# Fitting a minibinder to the helices of FlgN

The helices of the bacterial flagellar protein FlgN present a mixed surface, where leucines, isoleucines and valines lie beside amides and charged groups. A binder has to cover the greasy parts without leaving the polar ones cut off from water and short of a partner.

The target sequence: MNNPTSLQEDFSALLQSEIDESRRLLDILLREHKLLQGASSAPLEQLTAEKQQQMAVLETAVVKHNRLLLHLDLQPNREGSEQLLQQLPEADSARQLWEEFEQLIETCQKQNEVNGDILSLNQRQVSQAIDILRGVTTGQKTYGPSGESRPDNHSNSFGKA

The starting design, a helical minibinder of 84 residues: GKEEVKKELREISRTLGIQEPIAAGFALAKQIKDMETDDPEEKEQMLDLVDDFLRDNVQEGEDQSKRLNKIFNLAKTGKAGDDD

Here is the predicted structure of the unmutated complex.
Amino acid sequence: MNNPTSLQEDFSALLQSEIDESRRLLDILLREHKLLQGASSAPLEQLTAEKQQQMAVLETAVVKHNRLLLHLDLQPNREGSEQLLQQLPEADSARQLWEEFEQLIETCQKQNEVNGDILSLNQRQVSQAIDILRGVTTGQKTYGPSGESRPDNHSNSFGKA
Amino acid sequence: GKEEVKKELREISRTLGIQEPIAAGFALAKQIKDMETDDPEEKEQMLDLVDDFLRDNVQEGEDQSKRLNKIFNLAKTGKAGDDD
Repeated sequence: MNNPTSLQEDFSALLQSEIDESRRLLDILLREHKLLQGASSAPLEQLTAEKQQQMAVLETAVVKHNRLLLHLDLQPNREGSEQLLQQLPEADSARQLWEEFEQLIETCQKQNEVNGDILSLNQRQVSQAIDILRGVTTGQKTYGPSGESRPDNHSNSFGKA
Repeated sequence: GKEEVKKELREISRTLGIQEPIAAGFALAKQIKDMETDDPEEKEQMLDLVDDFLRDNVQEGEDQSKRLNKIFNLAKTGKAGDDD
């Protein structure tokens, strides 16, 4: 194991990077939410590309975090991070960063779930509208329909080949 | 024909926002639906192209959301999550 002070500085810097990248991702998710609600005319293609890039950056930071834990023979999970914090001589600031990162990830995850639910609803509404346009009766399917509710179906299923 | 539908869908893909490509796709589907034709199979295939476009437009967002949730699970638990 390296010098404990150097390890503390390295871990704190890594946590700060994860926090910064998670905040940037949260901003993207909030802008996505506005776009999905029709409150923004921002370019979808640009936002989609921006989101994809930020996802890759955050994933890289998380992988670096987990590789540090594995290098120290710790589990690449929450418990491993907690054990690393116990090994640090002045862990209070690193612990505060760790807790901030955990809360920020939870916030991002909740926002992503909201956005995903809107996307799923939009998909069902699009499928219903296509069914109506093609002359399939869907009047009883307000929220019930899934992709499997496609008209006469199996037009999309195994059978069309 | 189908090549004209593919061209129009590519133009729609360049539009801004989620709602505008969906609305333009429905407008195209309605235009195809109202079209007089001697070949109902080709008309159905043209509608299938628009259906696939509309579904894929939303599916990409859902796929990104699922991939992102795996990143969050990786950060929280050390595992990306099982699957879709």

Every structure and outcome here is computed, and none has been confirmed by experiment. Each mutant is built on the best design so far, the incumbent, and compared with it.

## 1. Q64F

The predicted verdict on Q64F is essentially unchanged binding. Gln64, on the binder's third helix, hydrogen-bonds to the backbone of target Thr48 and rests against Lys51. Phenylalanine gives up that bond but reaches the target's Leu25, Met55 and Asn112 as the pose shifts. The gains and losses may cancel, and Gln64 stays.

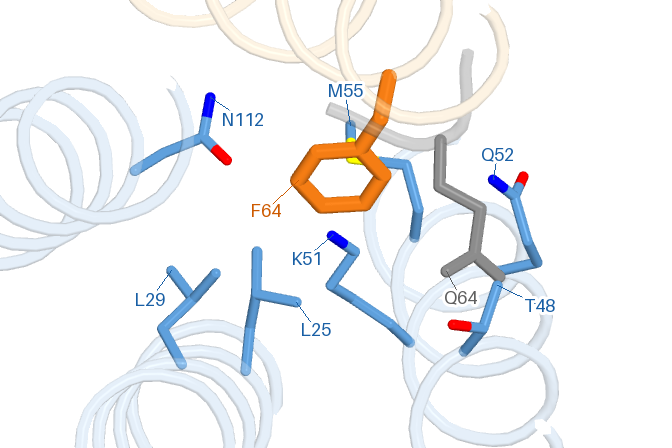
Q64F, with the old side chain in gray, the new one in orange, and target residues including Thr48, Lys51 and Met55 in blue. The close-ups each come from a single predicted structure, whose polar contacts are dashed; some don't hold up in repeat predictions, and the text doesn't count them.

## 2. Q64D

Against the incumbent, Q64D is predicted to bind about equally well. The shorter aspartate hydrogen-bonds to target Gln52 and touches Met55. Since both a ring and a small acid are tolerated, this position seems undemanding. The incumbent stands.

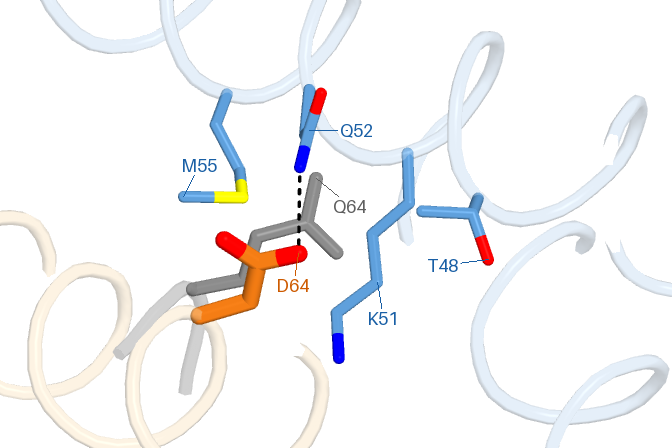
Q64D beside the target's Thr48, Lys51, Gln52 and Met55.

## 3. I18F

With I18F introduced, the computed affinity rises sharply. Ile18, on the binder's second helix, sits against target Leu35, Leu36 and Leu44. Phenylalanine keeps those partners and extends to Leu119 and Asn122, so the ring probably fills a leucine-lined hollow that isoleucine only partly occupies. The adjoining binder loop also gains contacts with target Ser41 and Ala42. This mutant becomes the incumbent.

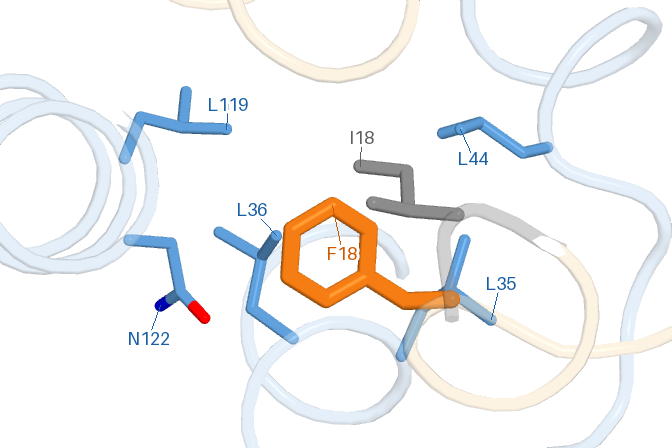
I18F among the target's Leu35, Leu36, Leu44, Leu119 and Asn122.

## 4. F18V

The modelled effect of F18V is strongly unfavorable. Valine reaches only target Leu35 and Leu44, and the adjoining loop contacts fall away. Both smaller side chains tried here trail phenylalanine, suggesting that this hollow needs bulk as well as hydrophobicity. Phe18 stays.

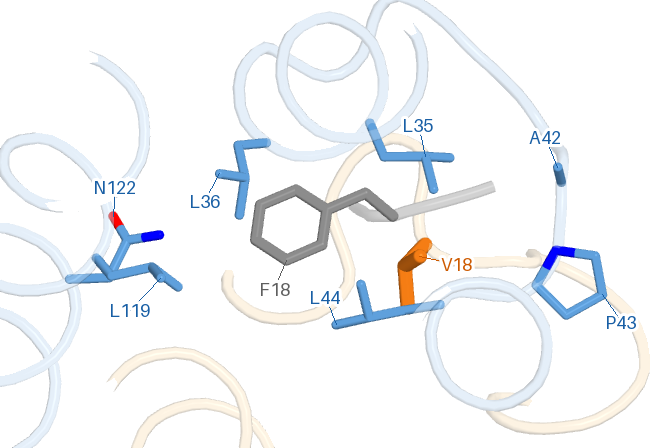
F18V with target residues including Leu35, Leu36, Leu44 and Leu119.

## 5. E44K, Q64E and S65Q

By the model's reckoning, the mutant with E44K, Q64E and S65Q is a far weaker binder than the incumbent. On the binder's third helix, Lys44 forfeits the salt bridge that glutamate makes with target Arg134. Binder Glu64 pairs with target Lys51 but also approaches the like-charged Glu32, while binder Gln65 bonds to the backbone of target Asn112. The pose shifts, and no single mutation can be blamed. None is kept.

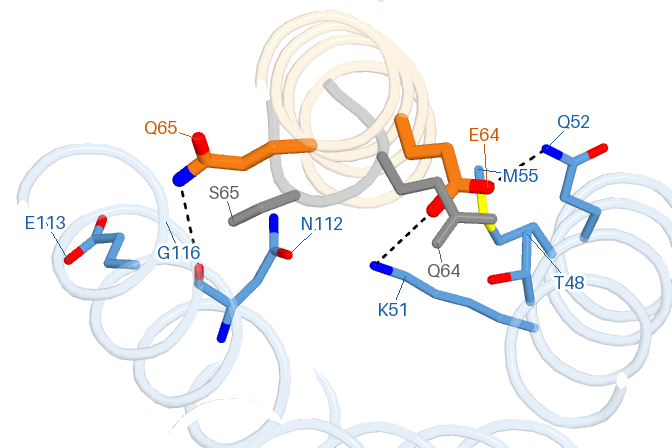
Q64E and S65Q near the target's Lys51, Gln52 and Asn112.

## 6. L16M

Carrying L16M, the binder is expected to attach less firmly. Leu16, in the loop before its second helix, leans on target Ser41 and Pro43. Methionine instead makes a backbone hydrogen bond with target Leu44, while binder Phe18 loses touch with that leucine and binder Gly17 loses its bond to target Ala42. The disturbance around Phe18 may be the cost, and Leu16 stays.

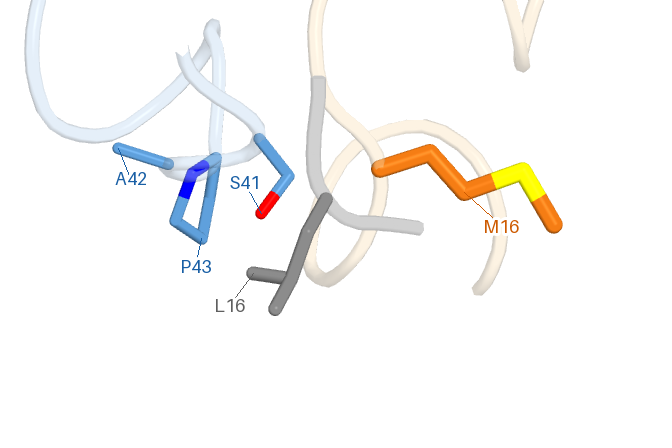
L16M beside the target's Ser41, Ala42 and Pro43.

## 7. A29L

For A29L, the computed verdict is improved binding. Ala29, on the binder's second helix, only grazes target Leu133. Leucine is long enough to settle against it, probably burying more nonpolar surface. Although binder Leu47 loosens its contact with target Arg134, A29L joins I18F in the incumbent.

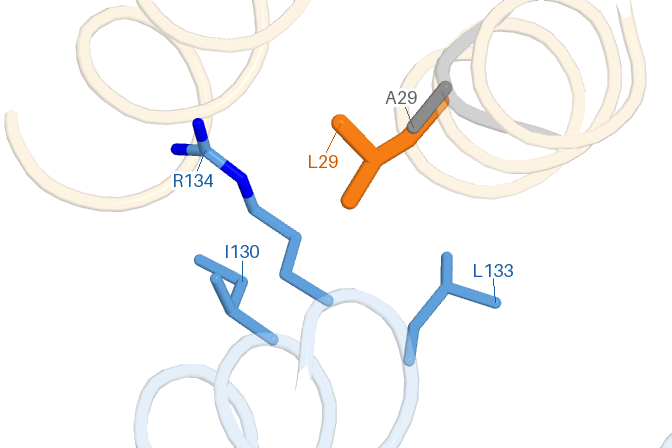
A29L with the target's Ile130, Leu133 and Arg134.

## 8. R55I, Q64T and L68Q

Together, R55I, Q64T and L68Q are predicted to make a much poorer binder. In the incumbent's third helix, Arg55 bonds to target Ser127 and Asp131, Gln64 bonds to target Thr48 and Gln52, and Leu68 nestles among target Leu25, Leu29 and Met55. The mutant cannot be placed reliably on FlgN, so there are no new contacts to interpret. Losing a salt bridge and putting an amide in a greasy patch could both hurt. The set is dropped.

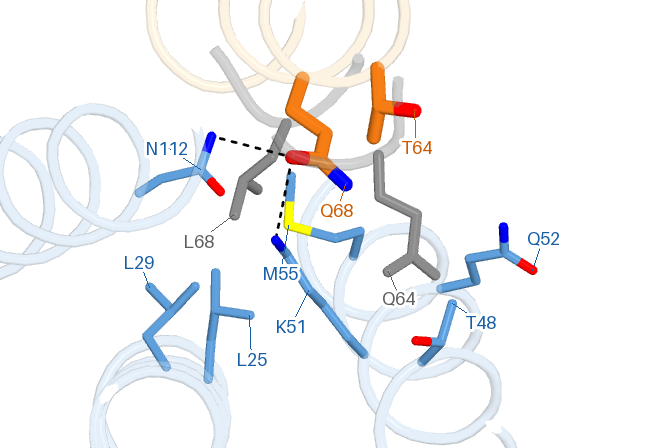
L68Q and Q64T with target residues including Leu25, Leu29, Lys51 and Met55.

## 9. L47M

With L47M in place, the predicted affinity holds about steady. Leucine and methionine alike merely brush target Arg134 from the binder's third helix, so the interface hardly changes. The incumbent stands.

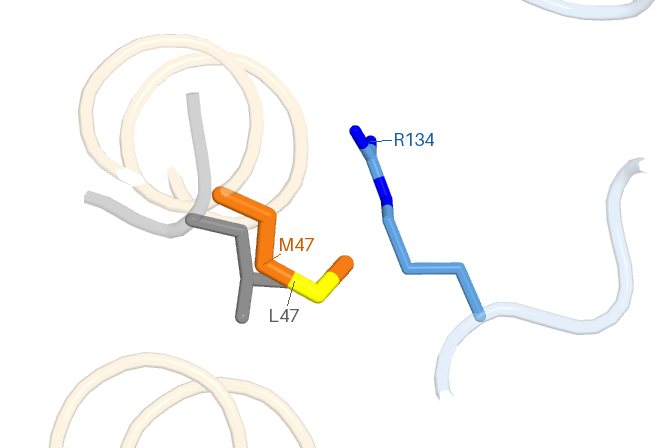
L47M next to the target's Arg134.

## 10. S13N, K30R and R55T

The computed effect of S13N, K30R and R55T is heavily unfavorable. Binder positions 13 and 30, on the first and second helices, only skim target Glu45 and Leu133 respectively, before and after. Binder Thr55, however, loses arginine's hydrogen bond to target Ser127, its salt bridge with Asp131 and most of its contact with Ile130. That makes R55T a plausible suspect, though it is not tested alone. None is carried forward.

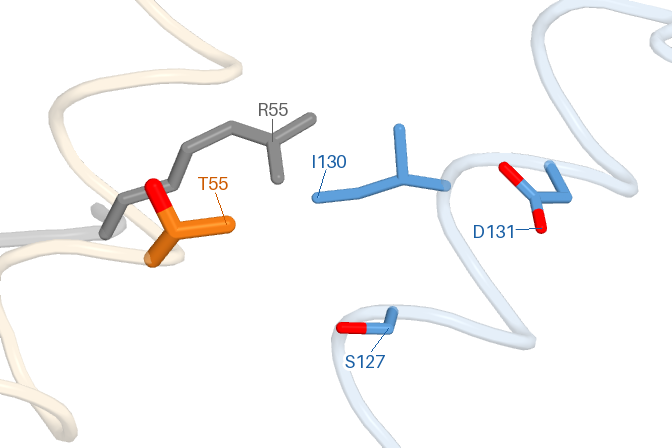
R55T beside the target's Ser127, Ile130 and Asp131.

## 11. F26L

The model rates F26L a much weaker binder than the incumbent. Phe26, on the binder's second helix, spreads across target Val126, Ala129 and Ile130. Leucine keeps Ala129 and picks up Leu133, but lets go of Val126 and Ile130. The broad ring appears to cover this hydrophobic stretch better, and it stays.

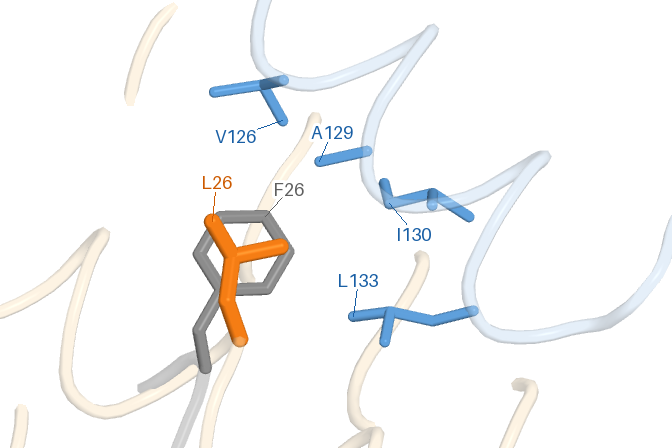
F26L against the target's Val126, Ala129, Ile130 and Leu133.

## 12. G61W

With G61W, the binder is expected to hold on far less firmly. Gly61, on its third helix, makes only glancing contact with target Lys51 and Leu119. Tryptophan hydrogen-bonds to target Glu32 and presses against Asn112, Asn115, Gly116 and Leu119. Yet the pose shifts, and binder Leu16 and Gly17 lose contacts. The bulky indole probably pushes the binder out of a better overall fit, so Gly61 stays.

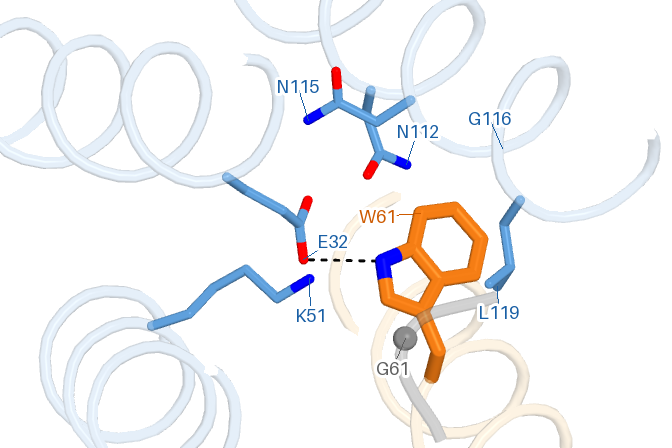
G61W with target residues including Glu32, Asn112, Gly116 and Leu119.

## 13. L68E

The modelled verdict on L68E is greatly reduced binding. From the binder's third helix, Leu68 meets target Leu25, Leu29, Met55 and Asn112. Glutamate leaves the leucines, forming a salt bridge with target Lys51 and a hydrogen bond with Asn112 in a shifted pose. These polar links apparently cannot repay the lost hydrophobic burial. Leu68 is retained.

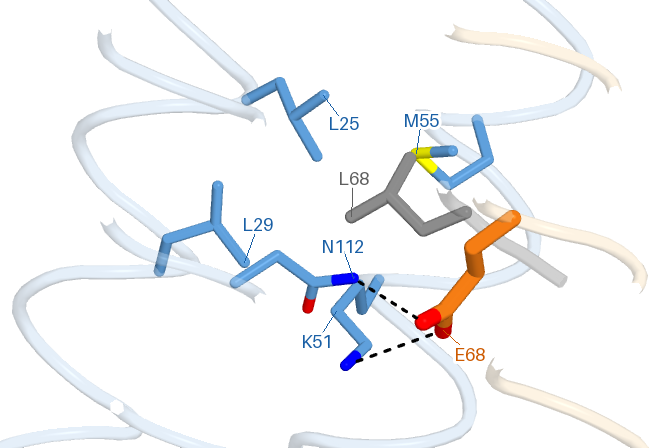
L68E among the target's Leu25, Leu29, Lys51, Met55 and Asn112.

## 14. G17M, Q64S and F72Q

Compared with the incumbent, G17M, Q64S and F72Q are predicted to leave a far poorer binder. In the binder's loop, Met17 loses glycine's backbone bonds to target Ser41 and Ala42. Binder Ser64 still finds polar partners in target Lys51 and Gln52. Further along the third helix, Phe72 fits among target Leu25, Ile105, Cys108, Gln109 and Asn112, whereas glutamine offers only a hydrogen bond to Gln109. The pose shifts, and either the loop change or the missing ring could be responsible. The set is discarded.

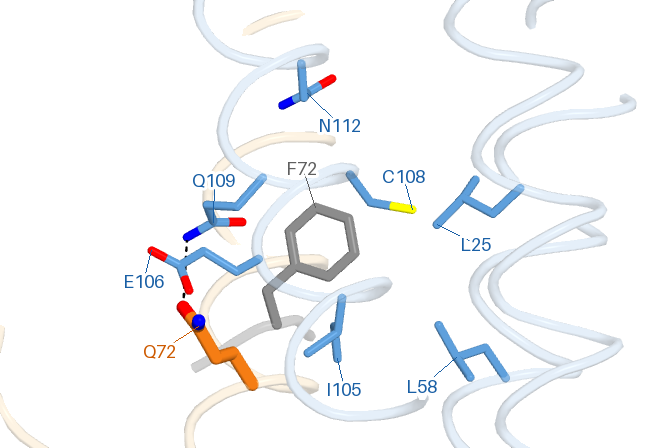
F72Q with target residues including Leu25, Ile105, Cys108 and Gln109.

## 15. L16Y, Q19M and F72Y

Once L16Y, Q19M and F72Y are introduced, the computed affinity falls steeply. Binder Tyr16 and Met19 find no lasting partners, giving up contacts with target Ser41, Pro43 and Asn122. Binder Tyr72 touches target Ile105, Glu106 and Gln109, but no longer Leu25, Cys108 or Asn112. Its hydroxyl may suit that pocket poorly, although the three effects cannot be separated. The incumbent stands.

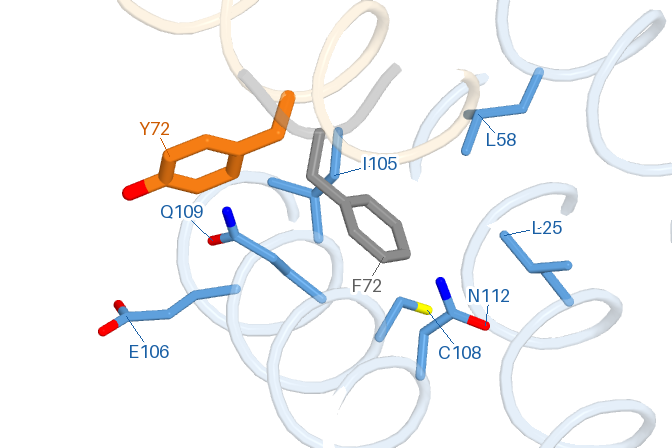
F72Y with target residues including Leu25, Ile105, Glu106 and Gln109.

## 16. P21L, L47M and E62I

The predicted effect of P21L, L47M and E62I is favorable. On the binder's second helix, Leu21 lightly touches target Leu44, where proline has no stable contact. On the third, Met47 now lies against target Arg134, and Ile62 trades glutamate's hydrogen bond to target Ser120 for contact with Leu119 and Gln123. The loop also rearranges, with binder Leu16 leaving target Ser41 and Pro43 for a backbone bond to Leu44.

Added nonpolar contact may explain the gain. L47M is neutral alone and the other two are not tested separately, so the credit belongs to the set. All three are kept.

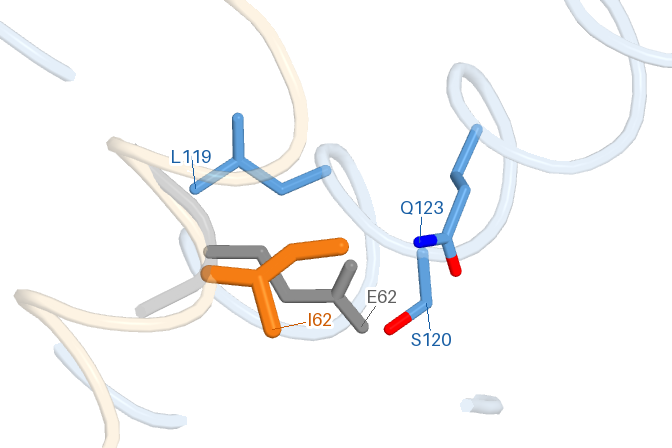
E62I beside the target's Leu119, Ser120 and Gln123.

## What FlgN wants from a binder

The best design carries I18F, P21L, A29L, L47M and E62I. It is predicted to bind far better than the start, and its interface is modelled with confidence.

Its sequence: GKEEVKKELREISRTLGFQELIAAGFALLKQIKDMETDDPEEKEQMMDLVDDFLRDNVQEGIDQSKRLNKIFNLAKTGKAGDDD

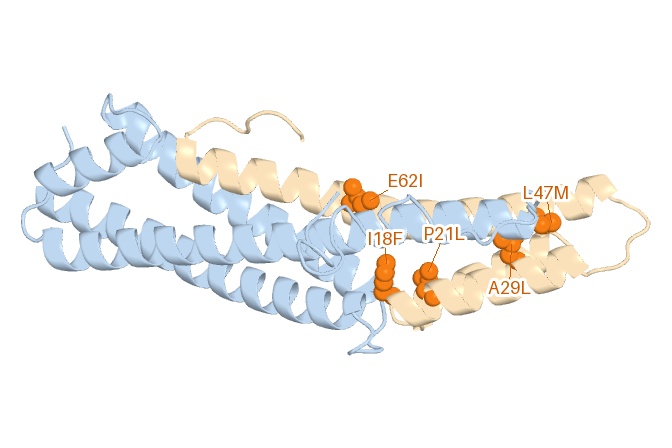
The final complex, with the target in pale blue, the binder in pale orange and the side chains that differ from the start as orange spheres.

The predictions favor well-fitted hydrophobic side chains along the binder's second and third helices. On the second, that means Phe18 in the target's leucine-lined hollow, Phe26 across target Val126 and Ile130, and Leu29 against target Leu133. On the third, it means Leu68 and, judging from combined mutations only, Phe72, both near target Leu25. Binder Leu21, Met47 and Ile62 are favored as a group.

Combined mutants also suggest keeping the binder's Arg55 opposite target Asp131, its Glu44 opposite target Arg134, and its loop glycine at 17. Binder position 16 does better with leucine than methionine, while position 64 accepts quite different side chains.

The predictions argue against shrinking the binder's rings at 18 and 26, placing an acid at 68, or crowding position 61 with tryptophan, even when the new side chain makes contacts of its own.